# Side-chain swaps in an antibody Fv modelled against a YdhG-like protein

## The starting design and its pose

The starting design is an antibody Fv that sits across several loops and adjoining strands of a bacterial YdhG-like domain-containing protein. All structures and effects reported here come from computation, and none is measured.

Target sequence: MEVNEFMQKLEHPLKAEVEALRKIIREADPKIAERVKWNAPSYYYKLDMAAFNLRQTKFVQLILIFPKGLIKDTSGLLLGDWKDRREARFANMEEVRAKAPALKKVVREWVKLVEQTC

Starting design: VH: QVQLVQSGAEVKKPGASVKVSCKASGYTFTRRRINWVRQAPGQGLEWMGWISPRSGNTDYAQKVQGRVTMTADTSTSTAYMDLRSLRSDDTAVYYCARSPRYYDGDSRMVWGQGTTVTVSS VL: DIVMTQTPLSLSVTPGQPASISCKSSQSLEDVLGINVLYWYLQKPGQPPQLLIYEASKRASGVPDRFSGSGSGTDFTLKISRVEAEDVGIYYCMQDKTDRLTFGQGTKVEIK

Predicted starting complex, target first:
């Protein structure tokens, strides 16, 4: 299923924020591809990088996956204590805009790690 | 307490329509989808679709697509399922069920008591 | 749509003996965090379904500990360690991964 088609059918209270985040992630690095996986927009380059968890509706939840090692983040963007995953949360459009630079940095660093090890 | 209370039993002839109501209480009605699920006598559970009370958006199971309309009235916290062109194989108990919301501390689906619809010629 | 297949479709169990019900899905039910979006319900005669297990293995509030769920991905199991008379009814697995709910065919559990 094409991601634009998926988004057209999506019922989510923060759909506009999801759309904005799609743009931010794809603009961070042109190597990042988008597909539908886990019933959500998902992002990959050789390995899975991130996916939305759209069952969460109180905020936009983006799960980042770090198969080649966690990325150091001093901004507070990355939350959680899983072995190889973190979440980022966006409650509204203001938070999307505010957290966009940190998200782009994490995406770029993620791509570097994968290129070095794949 | 979260509660879904459905309208009473209906007896209909083939070709008629039925509209079942589902009144919600104990939570913010607009924050959760309402699913409709039916069960023919001696048969399993069959999902019919859902309605989002906030937006009015719906998604229907293919088997009932074209014959069903689901609506919601946010002023009365009531969801409706209207099934048209009834056939004898539409005889079933019809349930409304509120979708769970993970991370709100209430992850369970809550079911109404069921509404028996009998379609007989 | 995700197809859910239950086996067996019927069980006749001596009181106090264990029972096991299998549910298989046509696609993985894992979300991106590895949480399986699988539910088990018991429907007693004349009643709406009541929740037993959510997230494949978590017991709902008030459900006795003789009920346990296990499995991941596409293969799931509900176990009743010692079946009691009150456990009679039809058991269903259900998925809500895709927002289009689908159910297994049901497993009727009877006391013999």
């Amino acid at each position: 299923m094409e991601v634009n088609e998926f988004m057209q059918k999506l019922e989510h209270p923060l759909k506009a924020e999801v759309e904005a985040l799609r743009k931010i992630i794809r603009e961070a690095d042109p190597k990042i591809a988008e597909r539908v996986k886990w019933n959500a927009p998902s992002y990959y380059y050789k390995l899975d990088m991130a996916a939305f968890n759209l069952r969460q509706t109180k905020f936009v939840q983006l799960i980042l996956i770090f198969p080649k090692g966690l990325i150091k983040d001093t901004s507070g963007l990355l939350l959680g204590d899983w072995k190889d995953r973190r979440e980022a949360r966006f409650a509204n459009m203001e938070e999307v805009r505010a957290k966009a630079p940190a998200l782009k940095k994490v995406v770029r660093e993620w791509v570097k790690l994968v290129e070095q090890t794949c | 307490q979260v509660q879904l209370v459905q309208s009473g039993a209906e007896v209909k002839k083939p070709g008629a329509s039925v509209k079942v109501s589902c009144k919600a209480s104990g939570y913010t009605f607009t924050r959760r989808r309402i699913n409709w699920v039916r069960q023919a006598p001696g048969q399993g559970l069959e999902w019919m679709g859902w309605i989002s009370p906030r937006s009015g958006n719906t998604d229907y199971a293919q088997k009932v697509q074209g014959r069903v309309t689901m609506t919601a009235d946010t002023s009365t916290s009531t969801a409706y399922m209207d099934l048209r062109s009834l056939r004898s194989d539409d005889t079933a108990v019809y349930y409304c069920a509120r979708s769970p919301r993970y991370y709100d501390g209430d992850s369970r689906m809550v079911w109404g008591q069921g509404t028996t619809v009998t379609v007989s010629s | 749509d995700i197809v859910m297949t239950q086996t067996p479709l019927s069980l006749s169990v001596t009181p106090g003996q264990p029972a096991s019900i299998s549910c298989k899905s046509s696609q993985s039910l894992e979300d991106v965090l590895g949480i399986n979006v699988l539910y088990w319900y018991l429907q007693k005669p004349g009643q709406p379904p009541q929740l037993l297990i959510y997230e494949a293995s978590k017991r709902a509030s008030g459900v006795p500990d003789r009920f346990s769920g296990s499995g991941s991905g596409t293969d799931f199991t509900l176990k009743i360690s010692r079946v009691e008379a009150e456990d009679v009814g039809i058991y269903y697995c259900m998925q809500d991964k895709t927002d289009r709910l689908t159910f297994g065919q049901g497993t009727k559990v009877e006391i013999k």

The prefixes H: and L: mark the binder's heavy and light chains, and unprefixed residues belong to the target. Numbering is sequential along each chain.

CDR-H2 surrounds Glu11, with H:Trp50 packed against it and H:Ser52, H:Ser55 and H:Asn57 supplying hydrogen bonds. CDR-H3 follows the loop from Arg55 to Thr57. CDR-L1 meets Arg55 and a largely nonpolar patch formed by Trp38, Ala51, Ile63 and Trp82, while CDR-L3 reaches Asn39.

## The nonpolar patch and Glu11

Variant 1 is H:Arg33Tyr + L:Val32Met. H:Arg33, in CDR-H1, only grazes Glu11, whereas L:Val32 nestles against Trp38, Ala51 and Ile63 and makes a backbone hydrogen bond to Arg85. If tested, this pair should come out behind the starting design. The variant cannot be placed reliably on the target, and the effects of the two swaps cannot be separated.

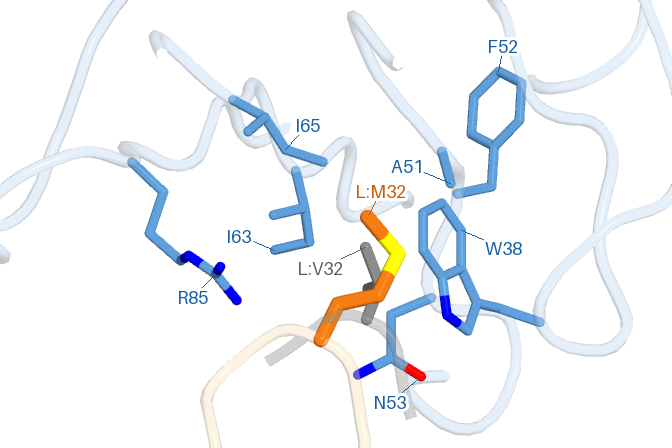
L:Val32Met near Trp38, Ala51, Ile63 and Arg85, with the old side chain in gray, the new one in orange and target residues in blue. The close-ups each come from a single predicted structure, whose polar contacts are dashed; the text counts only contacts that most of the models share.

Variant 2, L:Val32Tyr, replaces only that valine on the nonpolar patch. It is predicted to bind less strongly than the starting design. Its pose is uncertain, but an aromatic ring may be too bulky for a site that accommodates a short, branched side chain.

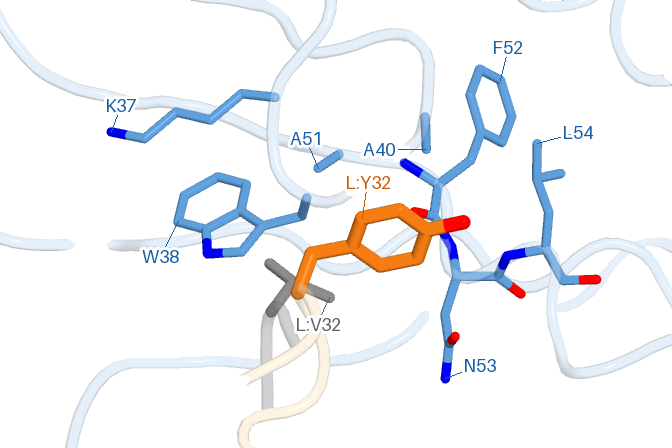
L:Val32Tyr, laid onto the earlier design's pose, near Trp38, Ala51 and Asn53.

Variant 3, H:Trp50Ser, removes the indole ring lying against Glu11. Relative to the starting design, the swap is expected to make the Fv a poorer binder. No dependable pose emerges, although serine plausibly offers too little surface to replace the ring's packing.

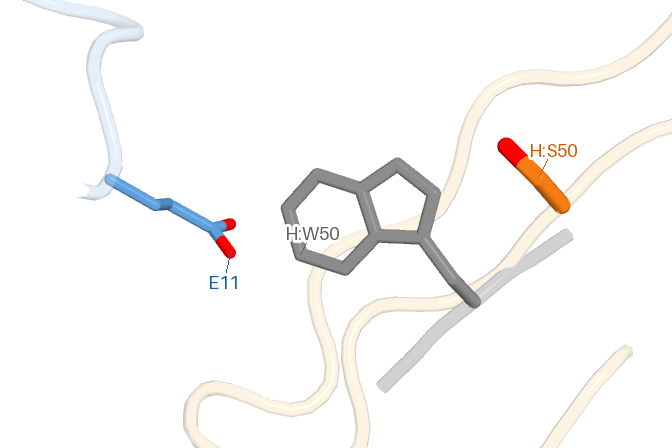
H:Trp50Ser beside Glu11.

## The Arg55 to Lys58 loop

Variant 4 is H:Arg33Leu + H:Tyr103Asp + L:Val37Leu. Beforehand, H:Arg33 grazes Glu11, H:Tyr103 rests on Gln56 and L:Val37 rests on Arg55. The predicted outcome for binding is a large improvement, and this variant becomes the parent sequence, on which further swaps are made.

H:Leu33 now packs against Glu11, H:Asp103 hydrogen-bonds to Thr57, and L:Leu37 keeps the contact with Arg55. The unchanged H:Tyr102 also gains a hydrogen bond to Arg55. A small hydrogen-bond acceptor may suit this polar, basic loop better than a ring does, but the gain belongs to the three swaps together.

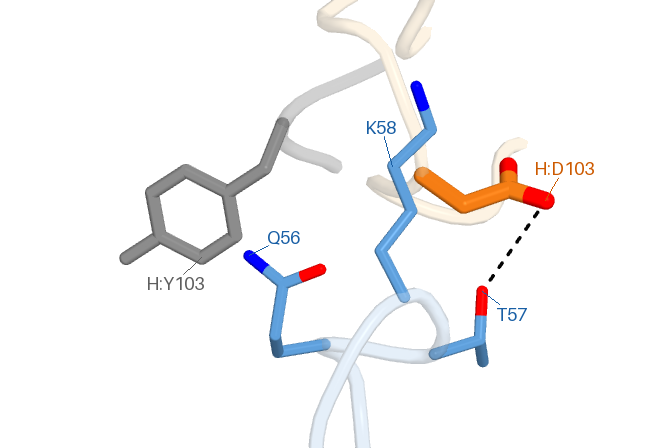
H:Tyr103Asp near Gln56, Thr57 and Lys58, with the old binder laid onto the new pose.

## The Glu11 and Trp38 loops

Variant 5, H:Ser52Asp + H:Ser55Lys, replaces serines that both hydrogen-bond to Glu11. Where these swaps are made, predicted affinity falls steeply below that of the parent sequence. The binding geometry is unresolved. Aspartate could repel Glu11, and lysine may be too long to bond as serine does, but neither is examined alone.

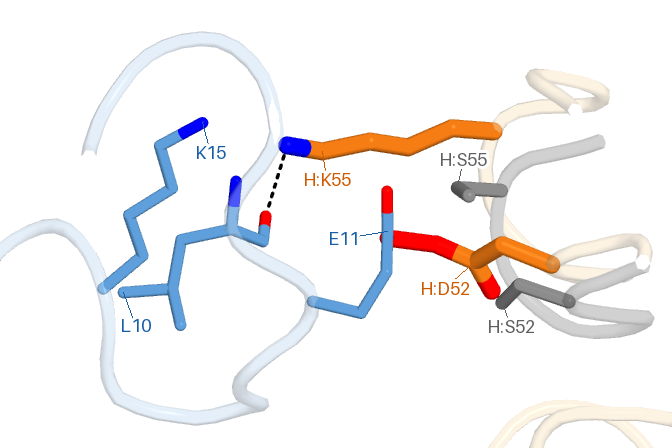
H:Ser52Asp + H:Ser55Lys near Leu10, Glu11 and Lys15.

Variant 6 is L:Glu30Trp + L:Lys97Tyr. L:Glu30 lies at the edge of Trp38, and L:Lys97 makes a backbone hydrogen bond to Asn39. If tested, the pair should come out ahead of the parent sequence, and both swaps are carried forward. L:Tyr97 keeps the backbone bond and adds packing against Trp38 and Asn39, while L:Trp30 remains peripheral. The contacts suggest that the tyrosine ring is responsible, although this variant alone cannot establish that.

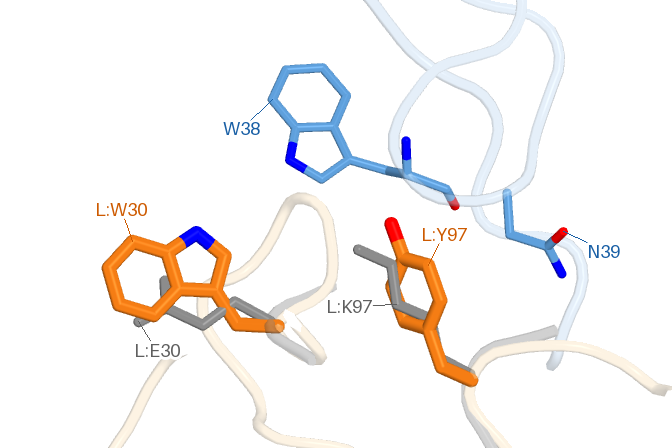
L:Glu30Trp + L:Lys97Tyr beside Trp38 and Asn39.

Variant 7, H:Leu33His, exchanges the leucine packed against Glu11. It is predicted to bind far less strongly than the parent sequence. Histidine still packs there, and H:Asp103 gains a hydrogen bond to the Thr57 backbone, so the contacts do not explain the loss.

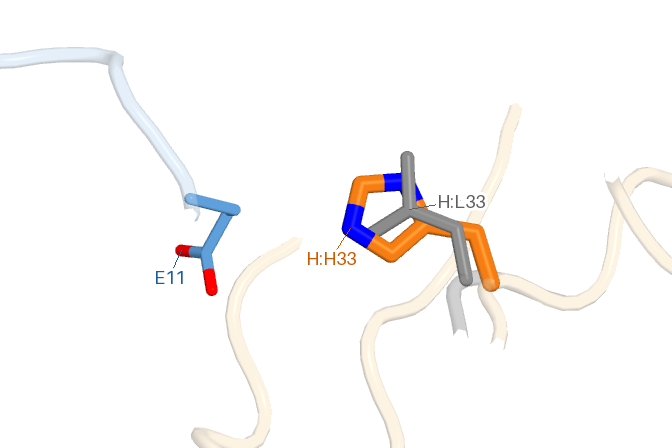
H:Leu33His beside Glu11.

Variant 8, H:Ser52Arg, alters a serine that both touches and hydrogen-bonds to Glu11. Relative to the parent sequence, it is expected to make the Fv a much poorer binder. Arginine stays against Glu11 but bonds to its backbone. H:Leu33 loses its packing there, while H:Tyr102 gains contact with Gln56. Despite the complementary charge, a long side chain probably disturbs the close fit that serine allows.

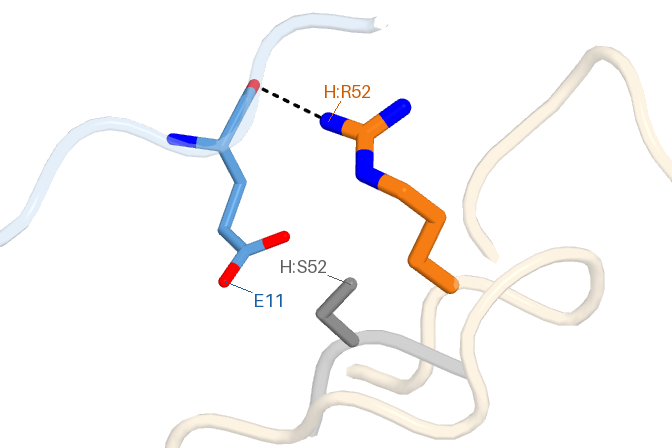
H:Ser52Arg beside Glu11.

## The Ile63 and Trp82 surface

Variant 9, L:Leu33Tyr, replaces the CDR-L1 leucine resting on Ile63 and Trp82. The computed outcome for binding is a large decline from the parent sequence. Without a trustworthy pose the reason is tentative, but a rigid ring with a polar tip may fit this nonpolar surface less well than leucine.

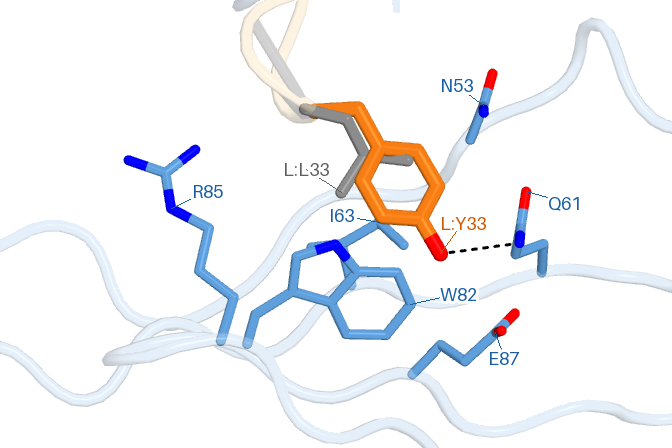
L:Leu33Tyr near Gln61, Ile63, Trp82 and Arg85.

## Around Pro13, Trp38 and Asn39

Variant 10, H:Arg54Thr, replaces a CDR-H2 arginine that forms a salt bridge with Glu11 in the parent sequence. Where this swap is made, modelled affinity slips. Threonine has no persistent contact with the target. H:Asp103 and L:Tyr97 gain contacts with Thr57 and Asn39, respectively, but these apparently do not make up for the lost charge pair.

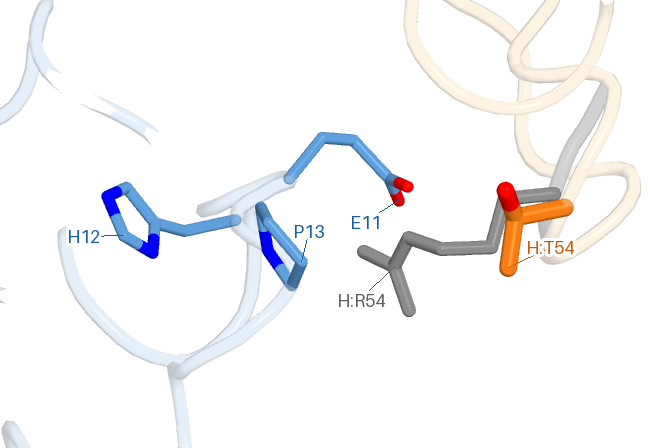
H:Arg54Thr near Glu11, His12 and Pro13.

Variant 11, L:Trp30Glu, restores the starting residue where tryptophan only brushes Trp38. If tested, it should come out ahead of the parent sequence, which it therefore replaces. Glutamate is similarly peripheral. H:Asp103 gains a hydrogen bond to the Thr57 backbone, while H:Leu33 and H:Asn57 lose packing against Glu11, and these shifts offer no clear explanation. Because this sequence differs from variant 4 only by L:Lys97Tyr, it does isolate that swap as favorable.

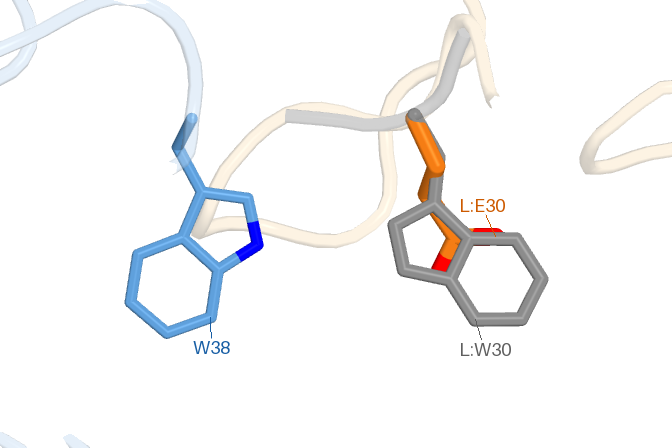
L:Trp30Glu beside Trp38.

Variant 12 is H:Leu33Gly + H:Met109Leu + L:Tyr97Phe. H:Leu33 now only grazes Glu11, H:Met109 in CDR-H3 has no lasting target contact, and L:Tyr97 lies against Trp38 and Asn39. The variant is predicted to bind less strongly than the parent sequence.

Neither new heavy-chain residue engages the target, although H:Asn57 regains packing against Glu11. L:Phe97 keeps the Trp38 contact and the backbone bond but no longer packs against Asn39. The missing hydroxyl or the flexibility of glycine could contribute, but no single swap can be blamed.

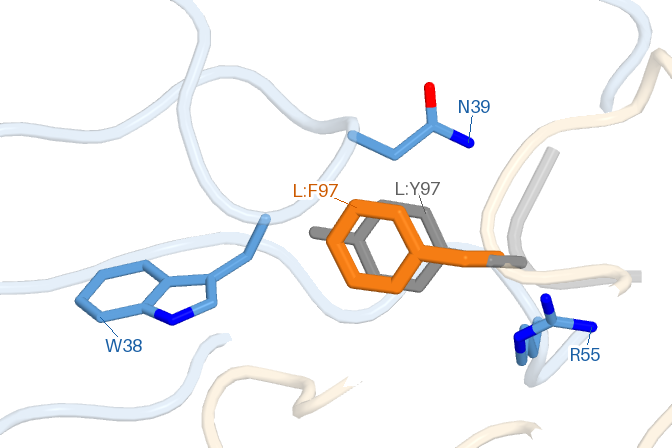
L:Tyr97Phe near Trp38, Asn39 and Arg55.

Variant 13 is H:Ser55Met + L:Glu30His + L:Tyr97Thr. H:Ser55 hydrogen-bonds to Glu11, L:Glu30 brushes Trp38, and L:Tyr97 covers Trp38 and Asn39. Relative to the parent sequence, the combination is expected to make the Fv a much poorer binder.

H:Met55 merely skims Leu10 and Lys15, L:His30 stays peripheral, and L:Thr97 hardly reaches Asn39. Glu11 also loses the H:Trp50 packing and the H:Asn57 hydrogen bond. New contacts form between H:Asn57 and the Lys9 backbone, H:Arg54 and Glu11, and H:Asp103 and Gln56. The decline plausibly reflects disruption at both the Glu11 and Trp38 loops.

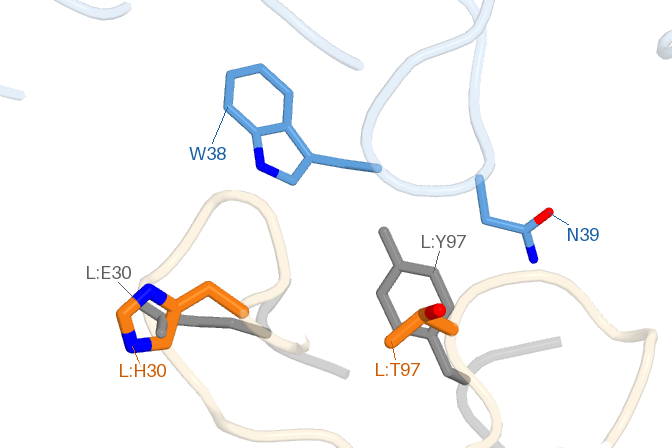
L:Glu30His + L:Tyr97Thr beside Trp38 and Asn39.

## CDR-L1 and the target's strands

Variant 14 is H:Ser55Arg + L:Val32Tyr. The serine hydrogen-bonds to Glu11, and the valine sits among Trp38, Ala51 and Ile63. The predicted outcome for binding is a large decline from the parent sequence, and the complex has no well-defined pose. Both swaps enlarge small contact residues, so crowding is a possible cause. L:Val32Tyr is unfavorable alone in variant 2, but the different background leaves the arginine's share uncertain.

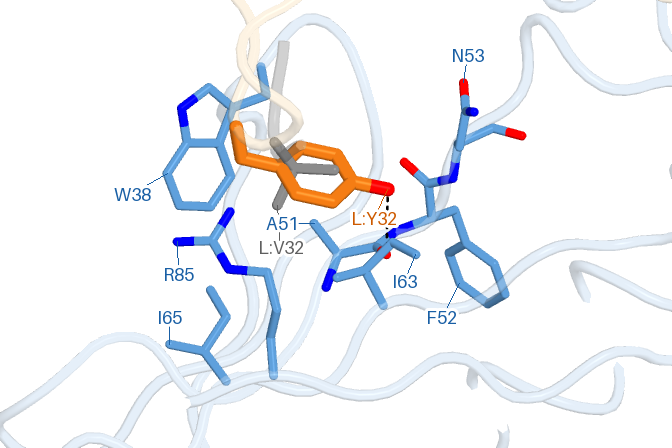
L:Val32Tyr near Trp38, Ala51, Ile63 and Arg85.

Variant 15 is H:Asp104Gly + L:Glu30Asp + L:Leu33Trp. H:Asp104 and L:Glu30 lightly touch Lys58 and Trp38, respectively, while L:Leu33 rests on Ile63 and Trp82. Where these swaps are made, computed affinity drops far below that of the parent sequence.

H:Gly104 makes no stable contact, L:Asp30 remains marginal, and L:Trp33 keeps leucine's partners. H:Asp103 loses its bond to the Thr57 backbone, while L:Asp96 and L:Tyr97 gain hydrogen bonds to Arg55 and Asn39, respectively. Glycine may loosen CDR-H3, and tryptophan may be too bulky, as proposed for tyrosine in variant 9, but the effects are not separated.

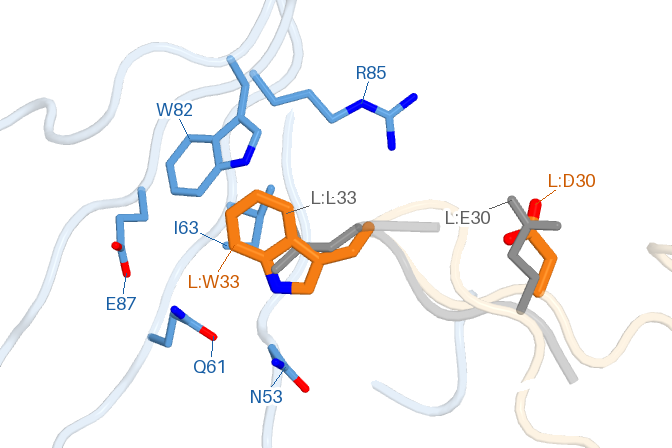
L:Glu30Asp + L:Leu33Trp, shown with Gln61, Ile63, Trp82 and Arg85.

## CDR-L3 at Arg55

Variant 16, L:Asp96Asn, neutralizes an aspartate that forms a salt bridge with Arg55. If tested, it should come out about level with the parent sequence, which is retained. Asparagine has no persistent target contact, while L:Tyr97 gains a hydrogen bond to the Asn39 backbone. Either that bond compensates, or the salt bridge may contribute little once the cost of shedding water is paid.

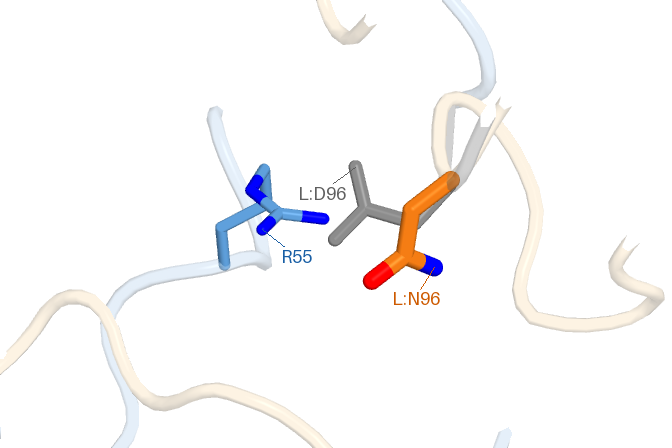
L:Asp96Asn beside Arg55.

## The whole interface

The best design overall is variant 11, which differs from the start by H:Arg33Leu + H:Tyr103Asp + L:Val37Leu + L:Lys97Tyr. It is predicted to bind far more strongly than the starting design, and its interface is modelled with confidence.

Final design: VH: QVQLVQSGAEVKKPGASVKVSCKASGYTFTRRLINWVRQAPGQGLEWMGWISPRSGNTDYAQKVQGRVTMTADTSTSTAYMDLRSLRSDDTAVYYCARSPRYDDGDSRMVWGQGTTVTVSS VL: DIVMTQTPLSLSVTPGQPASISCKSSQSLEDVLGINLLYWYLQKPGQPPQLLIYEASKRASGVPDRFSGSGSGTDFTLKISRVEAEDVGIYYCMQDYTDRLTFGQGTKVEIK

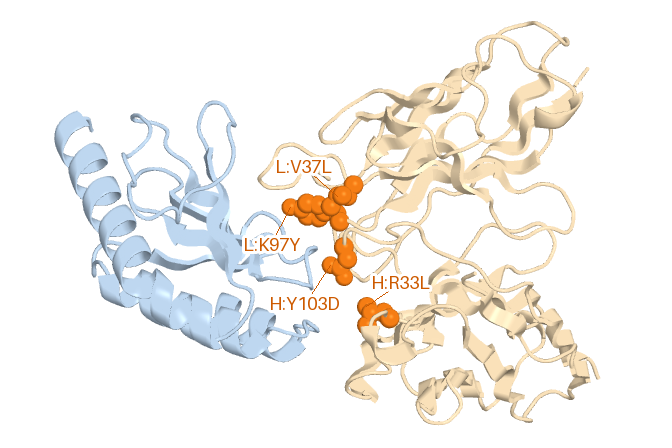
The whole final complex, with the target in pale blue, the binder in pale orange and the side chains that differ from the start as orange spheres.

Around Glu11, the predictions favor a broad ring at H:Trp50, a positive charge at H:Arg54 and a small hydrogen-bond donor at H:Ser52. H:Ser55 and H:Asn57 complete this polar site, although the former is changed only in combinations and the latter is never varied.

On the nonpolar patch, they favor compact aliphatic side chains at L:Val32 and L:Leu33. Against Trp38 and Asn39 they favor the aromatic L:Tyr97. Along the loop from Arg55 to Lys58, the preferred design uses H:Tyr102 and L:Leu37 for packing and H:Asp103 for hydrogen bonds to Thr57, with the last two supported only as a set with H:Leu33. The L:Asp96 salt bridge appears dispensable.

The predictions argue against aromatic replacements for L:Val32 or L:Leu33, long or charged replacements for the CDR-H2 serines, histidine in place of H:Leu33, and tryptophan in place of the peripheral L:Glu30.